# Mutating an antibody Fv against a Polynucleobacter carrier domain-containing protein

Target sequence: MLTFDNIISLIQDSLDGLYSASMIESKIQISDNTPLFGGQSNIDSMCFVALITDVEDGLCRSTGKDVFVVLSDIEELYPDSPVLTAGMLANYLVSLGND

Starting Fv: VH: DVQLQESGPGLVKPSQSLSLTCTVTGYIIPTGYLQNWIRQFPGNKLEWMGYIFYRRIISYNPSLKSRISITRDTSKNQFFLQLNSVTTEDTATYYCAILGSYFDYWGQGTLVTVSA VL: DIVLTQSPTIMSVSPGEKVTLTCSASSSGFIFDIYWYQQKPGSSPKVWIYSGSKLASGVPARFSGSGSGTSYSLTISSMEAEDAASYFCLQANIAPFTFGGGTKLELK

Predicted starting complex, target first:
């Protein structure tokens, strides 16, 4: 059973890994409202792809299921948002991982 | 200092397989890096072929999906491209690349010609 | 697939003139930005502008990037001989990653 908090922790672990790998310049400590892409986020599209790929892998290890993020599905959940936050991603992933 | 080098045959016959190796020196590729293959056709059009991620997560261009395989040997700091059933339309310069925000490491490219 | 269309295909520019290269995306979303690559003959591409507007290390300040949604541009405020090259845009938000067809920028 995936919870919102479990997924926030997974996202944080993935960001910490990207920082250690020099994919991002600064350590990012997340909360629900932390921008992951767009807005004032320091994460560009290639770093975002790396983040999503690592999170998908972490979900696969946790659930035993192949989980794939579909960006257009996120856009349907949050139409007209100029930014993707950690909370938005976690909400999407809770529903995707518990299907 | 990070360097990527493509190696493999420069001439391949139609219907055979193209196999290339990317050797990475001067750095050990950490967890977050996407290891890409990109080709450039005559006329300079660039095509992303696919990547492999550290934990063997793989994404392929759907146009190549039935013919392509990307693999990695972390003990040798290498990753590989195999493209099956090639035609003359696969003639291109092939690049390996590690792409990110603050680094963009490309090999010098290797021309592969598909000809009878 | 997101198709990136670059125009013009070839541009000849005199030294000191302002240059604007464009890249149009077939679609976008809130999770979207564009990379620009410079390529000189005989060399591999090099990232020039990332995250839509940030200059890669060593790129002269005369370069800038702008745009949002489906419309992006690379601008050179004053053309220099060393700027003659091919320029490609790339989207790497949505697999398959796709490049624009490129603009060859020539010195007149």
């Amino acid at each position: 059973m995936l919870t919102f908090d479990n997924i926030i922790s997974l996202i944080q672990d993935s960001l910490d890994g990207l920082y250690s790998a020099s994919m991002i310049e600064s350590k990012i400590q997340i909360s629900d409202n932390t921008p992951l892409f767009g807005g004032q986020s320091n994460i560009d599209s290639m770093c975002f792809v790396a983040l999503i790929t690592d999170v998908e892998d972490g979900l696969c290890r946790s659930t035993g299921k192949d989980v794939f993020v579909v960006l257009s599905d996120i856009e349907e959940l949050y139409p007209d948002s100029p930014v993707l936050t950690a909370g938005m991603l976690a909400n999407y992933l809770v529903s995707l991982g518990n299907d | 200092d990070v360097q990527l080098q493509e190696s493999g045959p420069g001439l391949v016959k139609p219907s055979q397989s193209l196999s290339l190796t990317c050797t990475v020196t001067g750095y050990i590729i950490p967890t977050g890096y996407l290891q890409n293959w990109i080709r450039q056709f005559p006329g300079n059009k660039l095509e992303w072929m696919g990547y492999i991620f550290y934990r063997r997560i793989i994404s392929y261009n759907p146009s190549l999906k039935s013919r392509i395989s990307i693999t990695r040997d972390t003990s040798k700091n290498q990753f590989f491209l195999q493209l099956n059933s090639v035609t003359t339309e696969d003639t291109a310069t092939y690049y390996c690349a590690i792409l990110g925000s603050y680094f963009d490491y490309w090999g010098q490219g290797t021309l592969v010609t598909v000809s009878a | 697939d997101i198709v990136l269309t670059q125009s013009p295909t070839i541009m000849s520019v005199s030294p000191g003139e302002k240059v604007t290269l464009t890249c149009s995306a077939s679609s976008s979303g809130f999770i979207f930005d564009i990379y620009w690559y410079q390529q000189k003959p005989g060399s591999s591409p090099k990232v020039w502008i990332y995250s839509g507007s940030k200059l890669a290390s060593g790129v002269p300040a005369r370069f800038s990037g702008s745009g949002s949604g489906t419309s992006y541009s690379l601008t050179i405020s004053s053309m220099e001989a060393e700027d003659a090259a091919s320029y490609f845009c790339l989207q790497a938000n949505i697999a398959p990653f796709t490049f624009g067809g490129g603009t060859k920028l020539e010195l007149k």

The site on this Polynucleobacter carrier domain-containing protein was largely helical. The starting heavy chain touched Ala21, Met23, Glu25 and residues from Asp44 to Asp57. The light chain shared the region around Ser45 and Met46 and reached a hydrophobic patch formed by Phe37, Phe48, Leu71 and Leu84.

Antibody residues carry H: (heavy) or L: (light), target residues have no prefix, and numbering is sequential along each chain. All structures and outcomes were computed rather than measured, so every statement about binding is a prediction. Each variant was built on and compared with the template, the best design up to that point.

## 1. L:F32M + L:D33E

In CDR-L1, L:Phe32 grazed Phe37 and L:Asp33 hydrogen-bonded to Ser45. With both replaced, the modelled interface deteriorated sharply. No reliable pose emerged, so new contacts could not be read. The longer glutamate may have fitted poorly beside Ser45, but its effect could not be separated from the loss of the aromatic ring.

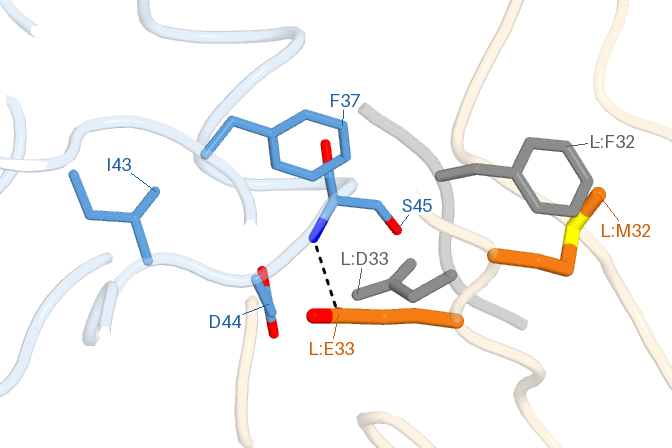
L:F32M + L:D33E near Phe37, Asp44 and Ser45, with old side chains in gray, new ones in orange and target residues in blue. In every panel, a dashed line is a polar contact in that particular model; a bond that most other predictions lack is treated as absent in the text.

## 2. L:G29P + L:F32L

L:Gly29 had only brushed Glu75, as L:Phe32 had Phe37. The pair was predicted to diminish binding, and the complex could not be placed with confidence. Proline restricts the backbone far more than glycine and might have distorted CDR-L1, though the leucine could also have been responsible.

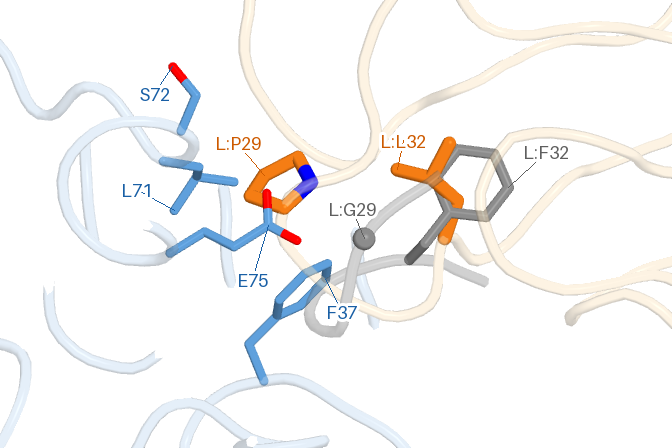
L:G29P + L:F32L with Phe37, Leu71 and Glu75.

## 3. L:D33W + L:F97M

These mutations replaced L:Asp33, the hydrogen-bond partner of Ser45, and L:Phe97, which rested against Val49 from CDR-L3. The modelled interaction got much weaker, leaving no trustworthy pose. Tryptophan may have been too bulky for a small polar site, or flexible methionine a poor substitute for the ring.

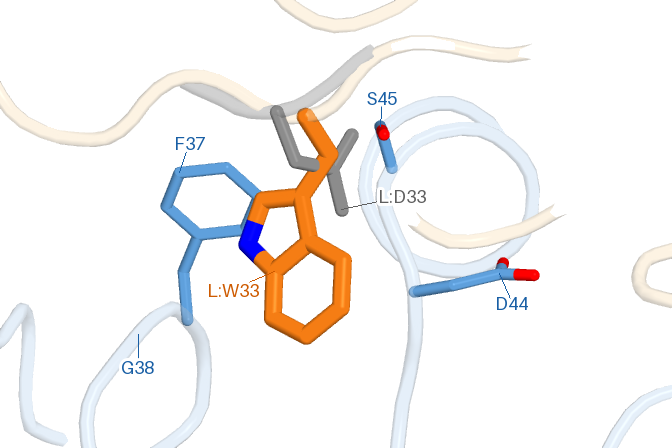
L:D33W beside Phe37, Asp44 and Ser45.

## 4. H:G32Y + H:F53Y

H:Gly32 in CDR-H1 scarcely reached Ala21, while H:Phe53 in CDR-H2 lay against Thr53 and Asp54. The modelled interface improved, and this variant became the template.

H:Tyr32 covered Gly17, Leu18, Ala21 and Asp54. H:Tyr53 kept the old ring's contacts, reached Asp57 and hydrogen-bonded to Asp54. Elsewhere, L:Asp33 gained a bond to the Ser45 backbone and L:Ile31 lost Phe48. Filling empty space and offering the carboxylate a donor were both plausible benefits, but neither was tested alone.

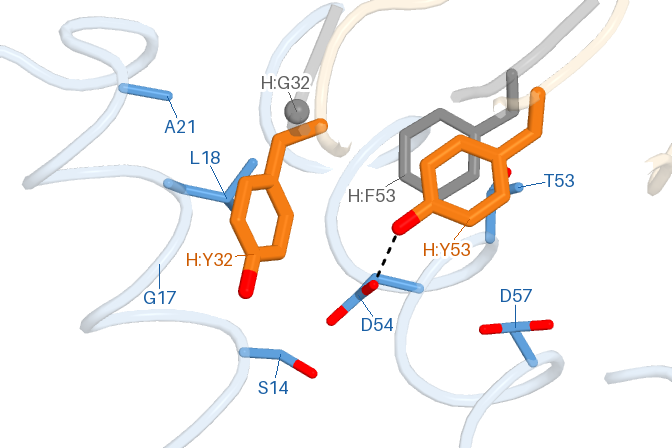
H:G32Y + H:F53Y among Gly17, Leu18, Ala21, Thr53, Asp54 and Asp57.

## 5. L:F30L

In the template, L:Phe30 of CDR-L1 leaned on Glu75. Leucine here was expected to reduce affinity greatly. Without a dependable pose, contacts could not explain why. Since leucine is also hydrophobic, this single mutation suggested that the ring's size or flat shape mattered.

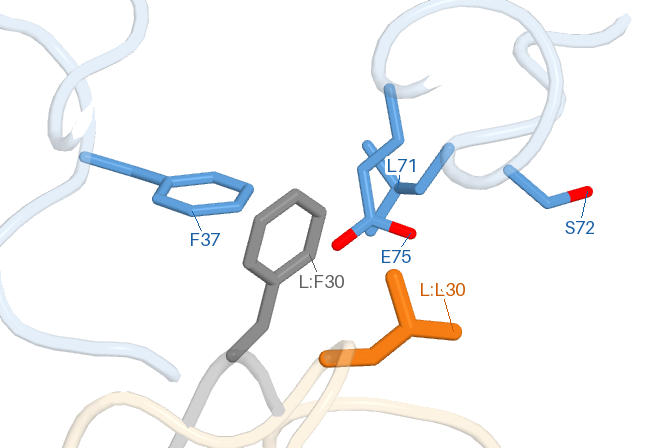
L:F30L with Phe37, Leu71 and Glu75.

## 6. H:Y32R + L:I94L

H:Tyr32 touched Gly17, Leu18, Ala21 and Asp54, whereas L:Ile94 in CDR-L3 had no lasting contact with the target. The modelled interaction got stronger, and both mutations were carried forward.

H:Arg32 still lay along Gly17 and Leu18 and formed a salt bridge with Asp54, while L:Leu94 stayed off the target. New contacts joined H:Pro30 to Ala21, H:Tyr53 to Ala50 and L:Phe30 to Pro82, although H:Tyr51 let go of Val49 and Thr53. Pairing a positive charge with the acidic helix face was the likeliest benefit, but an indirect effect of the leucine remained possible.

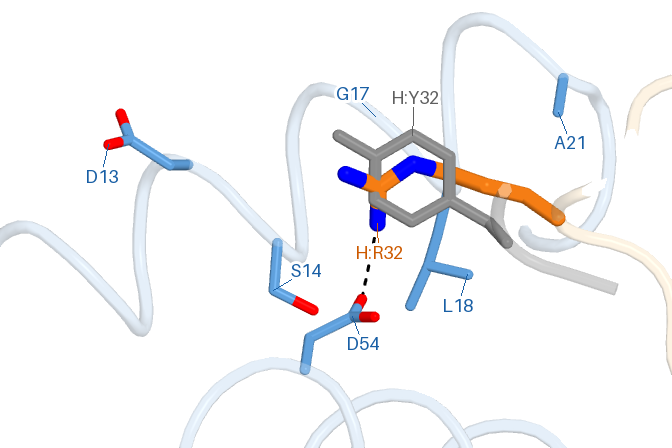
H:Y32R near Gly17, Leu18, Ala21 and Asp54.

## 7. L:A92T

The small L:Ala92 of CDR-L3 sat against Met46. Threonine was predicted to diminish binding.

It kept Met46 and added a hydrogen bond to Ser45, and H:Leu34 gained Met46 and Val49. However, outlying contacts with Ala21, Arg61 and Pro82 were lost. The branched side chain may have shifted the Fv enough to cost more than the new bond returned.

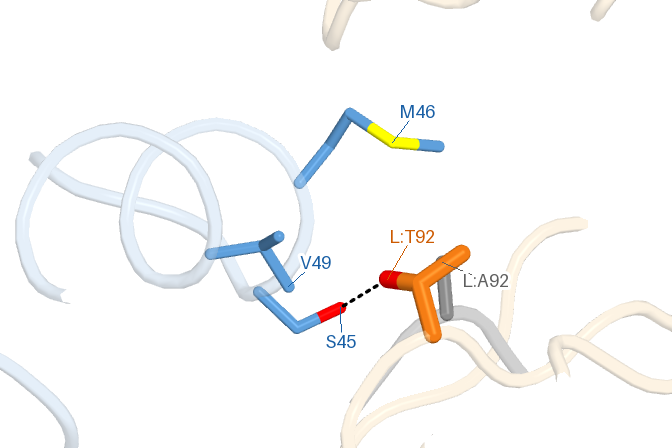
L:A92T beside Ser45, Met46 and Val49.

## 8. H:G100S

H:Gly100 in CDR-H3 made only glancing contact with Met23 and Met46. On changing it to serine, the modelled interface deteriorated.

Serine engaged neither methionine any better, while L:Tyr35 lost its bond to the Ser45 backbone and L:Phe30 lost Pro82. The loop may have depended on glycine's small size or backbone freedom.

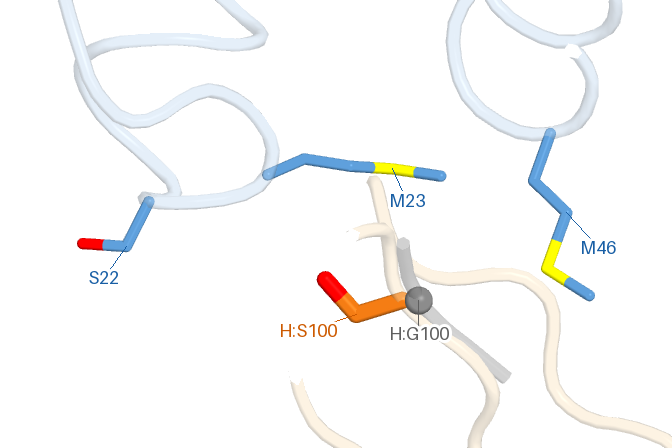
H:G100S with Ser22, Met23 and Met46.

## 9. H:S101V + L:A92T

H:Ser101 in CDR-H3 contacted Asp44, and L:Ala92 contacted Met46. Together, the mutations were expected to reduce affinity substantially.

H:Val101 only skimmed Met23, Asp44 and Cys47. L:Thr92 bonded to Ser45 but no longer pressed on Met46. L:Asp33 and L:Tyr35 each lost a hydrogen bond to Ser45, and H:Tyr102 lost one to the Ser22 backbone. Two branched residues so near Asp44 and Ser45 probably disturbed the polar network there.

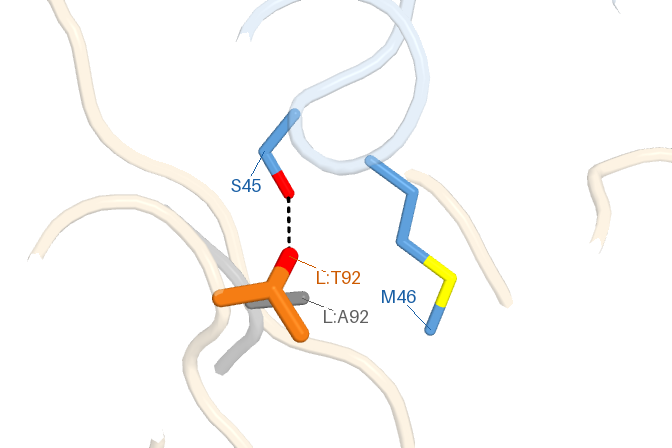
L:A92T next to Ser45 and Met46.

## 10. H:L99M + L:D33S

H:Leu99 in CDR-H3 rested on Met46. L:Asp33 touched Phe37 and hydrogen-bonded to both the side chain and backbone of Ser45. The modelled interaction got weaker.

H:Met99 preserved the Met46 contact, but L:Ser33 hardly reached either partner. L:Ala92 gained a backbone bond to Ser45, while L:Phe30 came away from Pro82, Val83 and Leu84. Loss of the aspartate's bonds seemed the more likely cause, although it was not isolated.

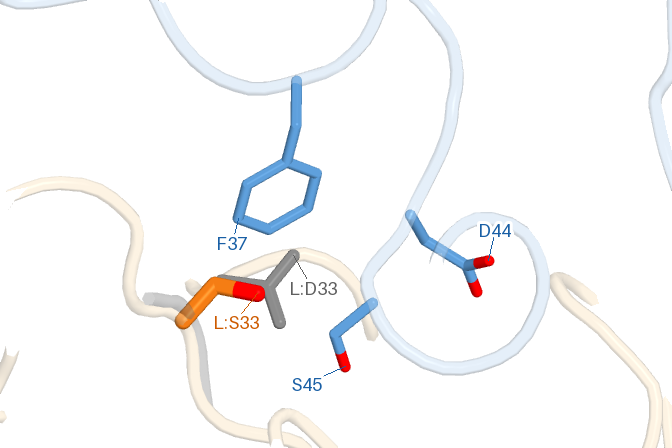
L:D33S near Phe37, Asp44 and Ser45.

## 11. H:I57D + L:D33P

H:Ile57 in CDR-H2 lay across the target's Thr53 and Asp57, and L:Asp33 held Phe37 and Ser45. This pair was predicted to diminish binding severely.

H:Asp57 kept Thr53 but brought a negative charge close to the target's Asp57. L:Pro33 retained only a faint contact with Ser45. Charge repulsion and the missing hydrogen bonds could both have contributed, and extra heavy-chain packing against Val49 did not compensate.

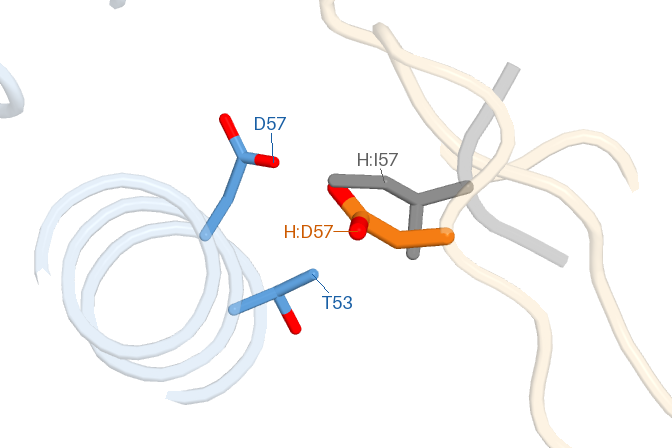
H:I57D facing the target's Thr53 and Asp57.

## 12. L:N93L

L:Asn93 in CDR-L3 touched only Ser45. Leucine was expected to enhance affinity, and the variant became the template.

L:Leu93 retained Ser45 and reached Phe37, Phe48 and Leu71. Among other shifts, H:Ser101 gained a backbone bond to Asp44, and L:Phe30 gained Ile74 while losing Pro82 and its backbone bond to Glu75. Leucine is close to asparagine in size, so the benefit probably came from covering the hydrophobic patch with a nonpolar side chain.

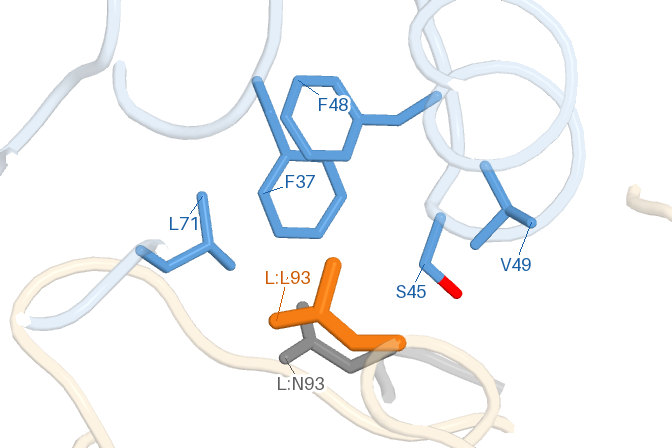
L:N93L among Phe37, Ser45, Phe48 and Leu71.

## 13. H:G100E

In the new template, H:Gly100 lightly touched Asp44 and Met46. With glutamate, the modelled interaction got weaker.

H:Glu100 merely brushed Met23, H:Ser101 lost its backbone bond to Asp44, and H:Phe103 left Ser22. Repulsion from Asp44 was possible, but neutral serine had also been unfavorable, so a need for glycine's compactness or flexibility better fitted both results.

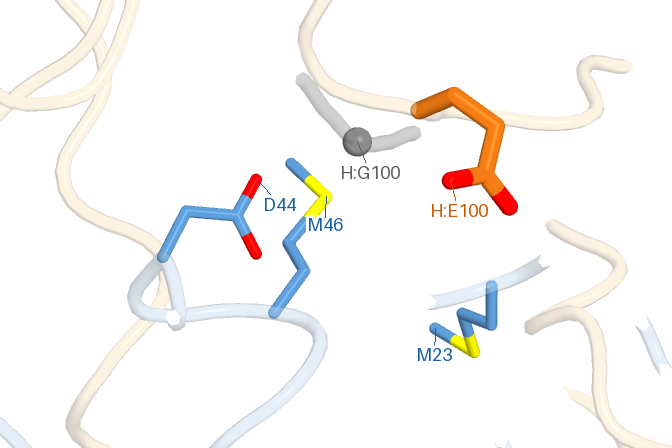
H:G100E with Met23, Asp44 and Met46.

## 14. H:L34F + H:Y102K

H:Leu34 in CDR-H1 contacted Val49, and H:Tyr102 in CDR-H3 lay against Glu25. The modelled interface deteriorated.

H:Phe34 spread over Met23, Met46, Val49 and Ala50, but H:Lys102 found no stable partner, despite carrying the opposite charge to Glu25. L:Asp33 gained bonds to Ser45, while H:Ser101 lost its backbone bond to Asp44 and CDR-L1 lost contacts with Ile74 and Val83. Removing the tyrosine may have outweighed the added packing.

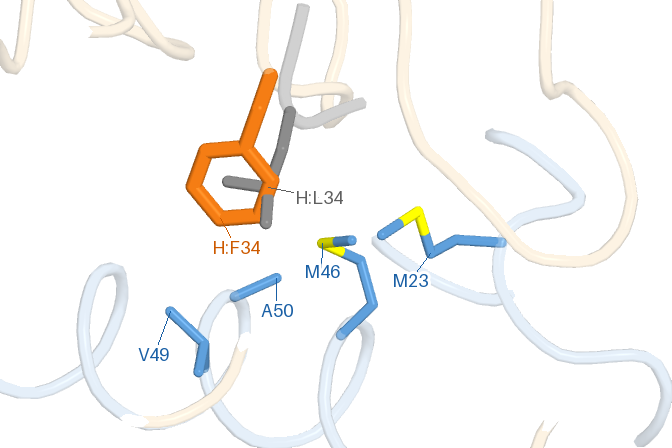
H:L34F among Met23, Met46, Val49 and Ala50.

## 15. H:L34F + H:S101V

H:Leu34 touched Val49, while H:Ser101 hydrogen-bonded to Asp44 through both backbone and side chain. Predicted binding was essentially unchanged, and the template was retained.

H:Phe34 contacted Val49 and Ala50, and H:Val101 stayed against Asp44 without either bond. L:Phe30 lost Leu84, and L:Phe97 lost Val49. The larger ring may have offset these losses, or each mutation may have mattered little.

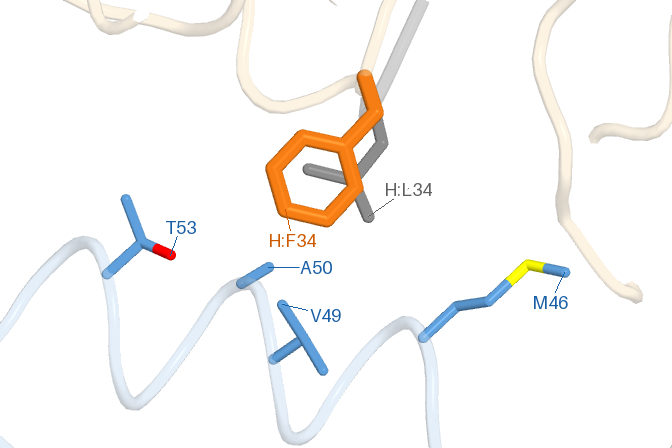
H:L34F near Met46, Val49, Ala50 and Thr53.

## The resulting design and the target's preferences

The best design was variant 12, which differed from the start by H:G32R + H:F53Y + L:N93L + L:I94L. Its interface was modelled with confidence, and the mutations together were predicted to boost binding greatly.

Final Fv: VH: DVQLQESGPGLVKPSQSLSLTCTVTGYIIPTRYLQNWIRQFPGNKLEWMGYIYYRRIISYNPSLKSRISITRDTSKNQFFLQLNSVTTEDTATYYCAILGSYFDYWGQGTLVTVSA VL: DIVLTQSPTIMSVSPGEKVTLTCSASSSGFIFDIYWYQQKPGSSPKVWIYSGSKLASGVPARFSGSGSGTSYSLTISSMEAEDAASYFCLQALLAPFTFGGGTKLELK

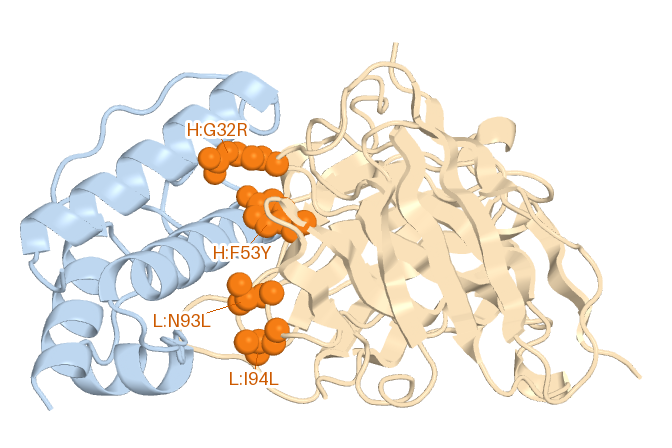
The whole final complex, with the target in pale blue, the Fv in pale orange and side chains that differ from the start as orange spheres.

The predictions favored nonpolar cover for the patch of Phe37, Phe48, Leu71 and Leu84, supplied by L:Leu93 and L:Ile31, with aromatic L:Phe30 alongside. On the acidic helix face they favored positive charges and hydrogen-bond donors: H:Arg32 and H:Tyr53 at Asp54, each introduced with another mutation, and the original H:Arg55 at Asp57. Between these regions, polar L:Tyr35 and H:Ser101 bonded to the Asp44–Ser45 segment, hydrophobic H:Leu99, H:Leu34 and L:Phe97 covered Met46 and Val49, and H:Gly100 and L:Ala92 were best left small.

The predictions disfavored enlarging those two small residues or trading L:Phe30 for leucine. On evidence from paired mutations only, they also argued against replacing L:Asp33, L:Phe32 or H:Tyr102, and against putting an acid in place of H:Ile57. An added hydrogen bond or broader packing was not enough when established contacts were lost elsewhere.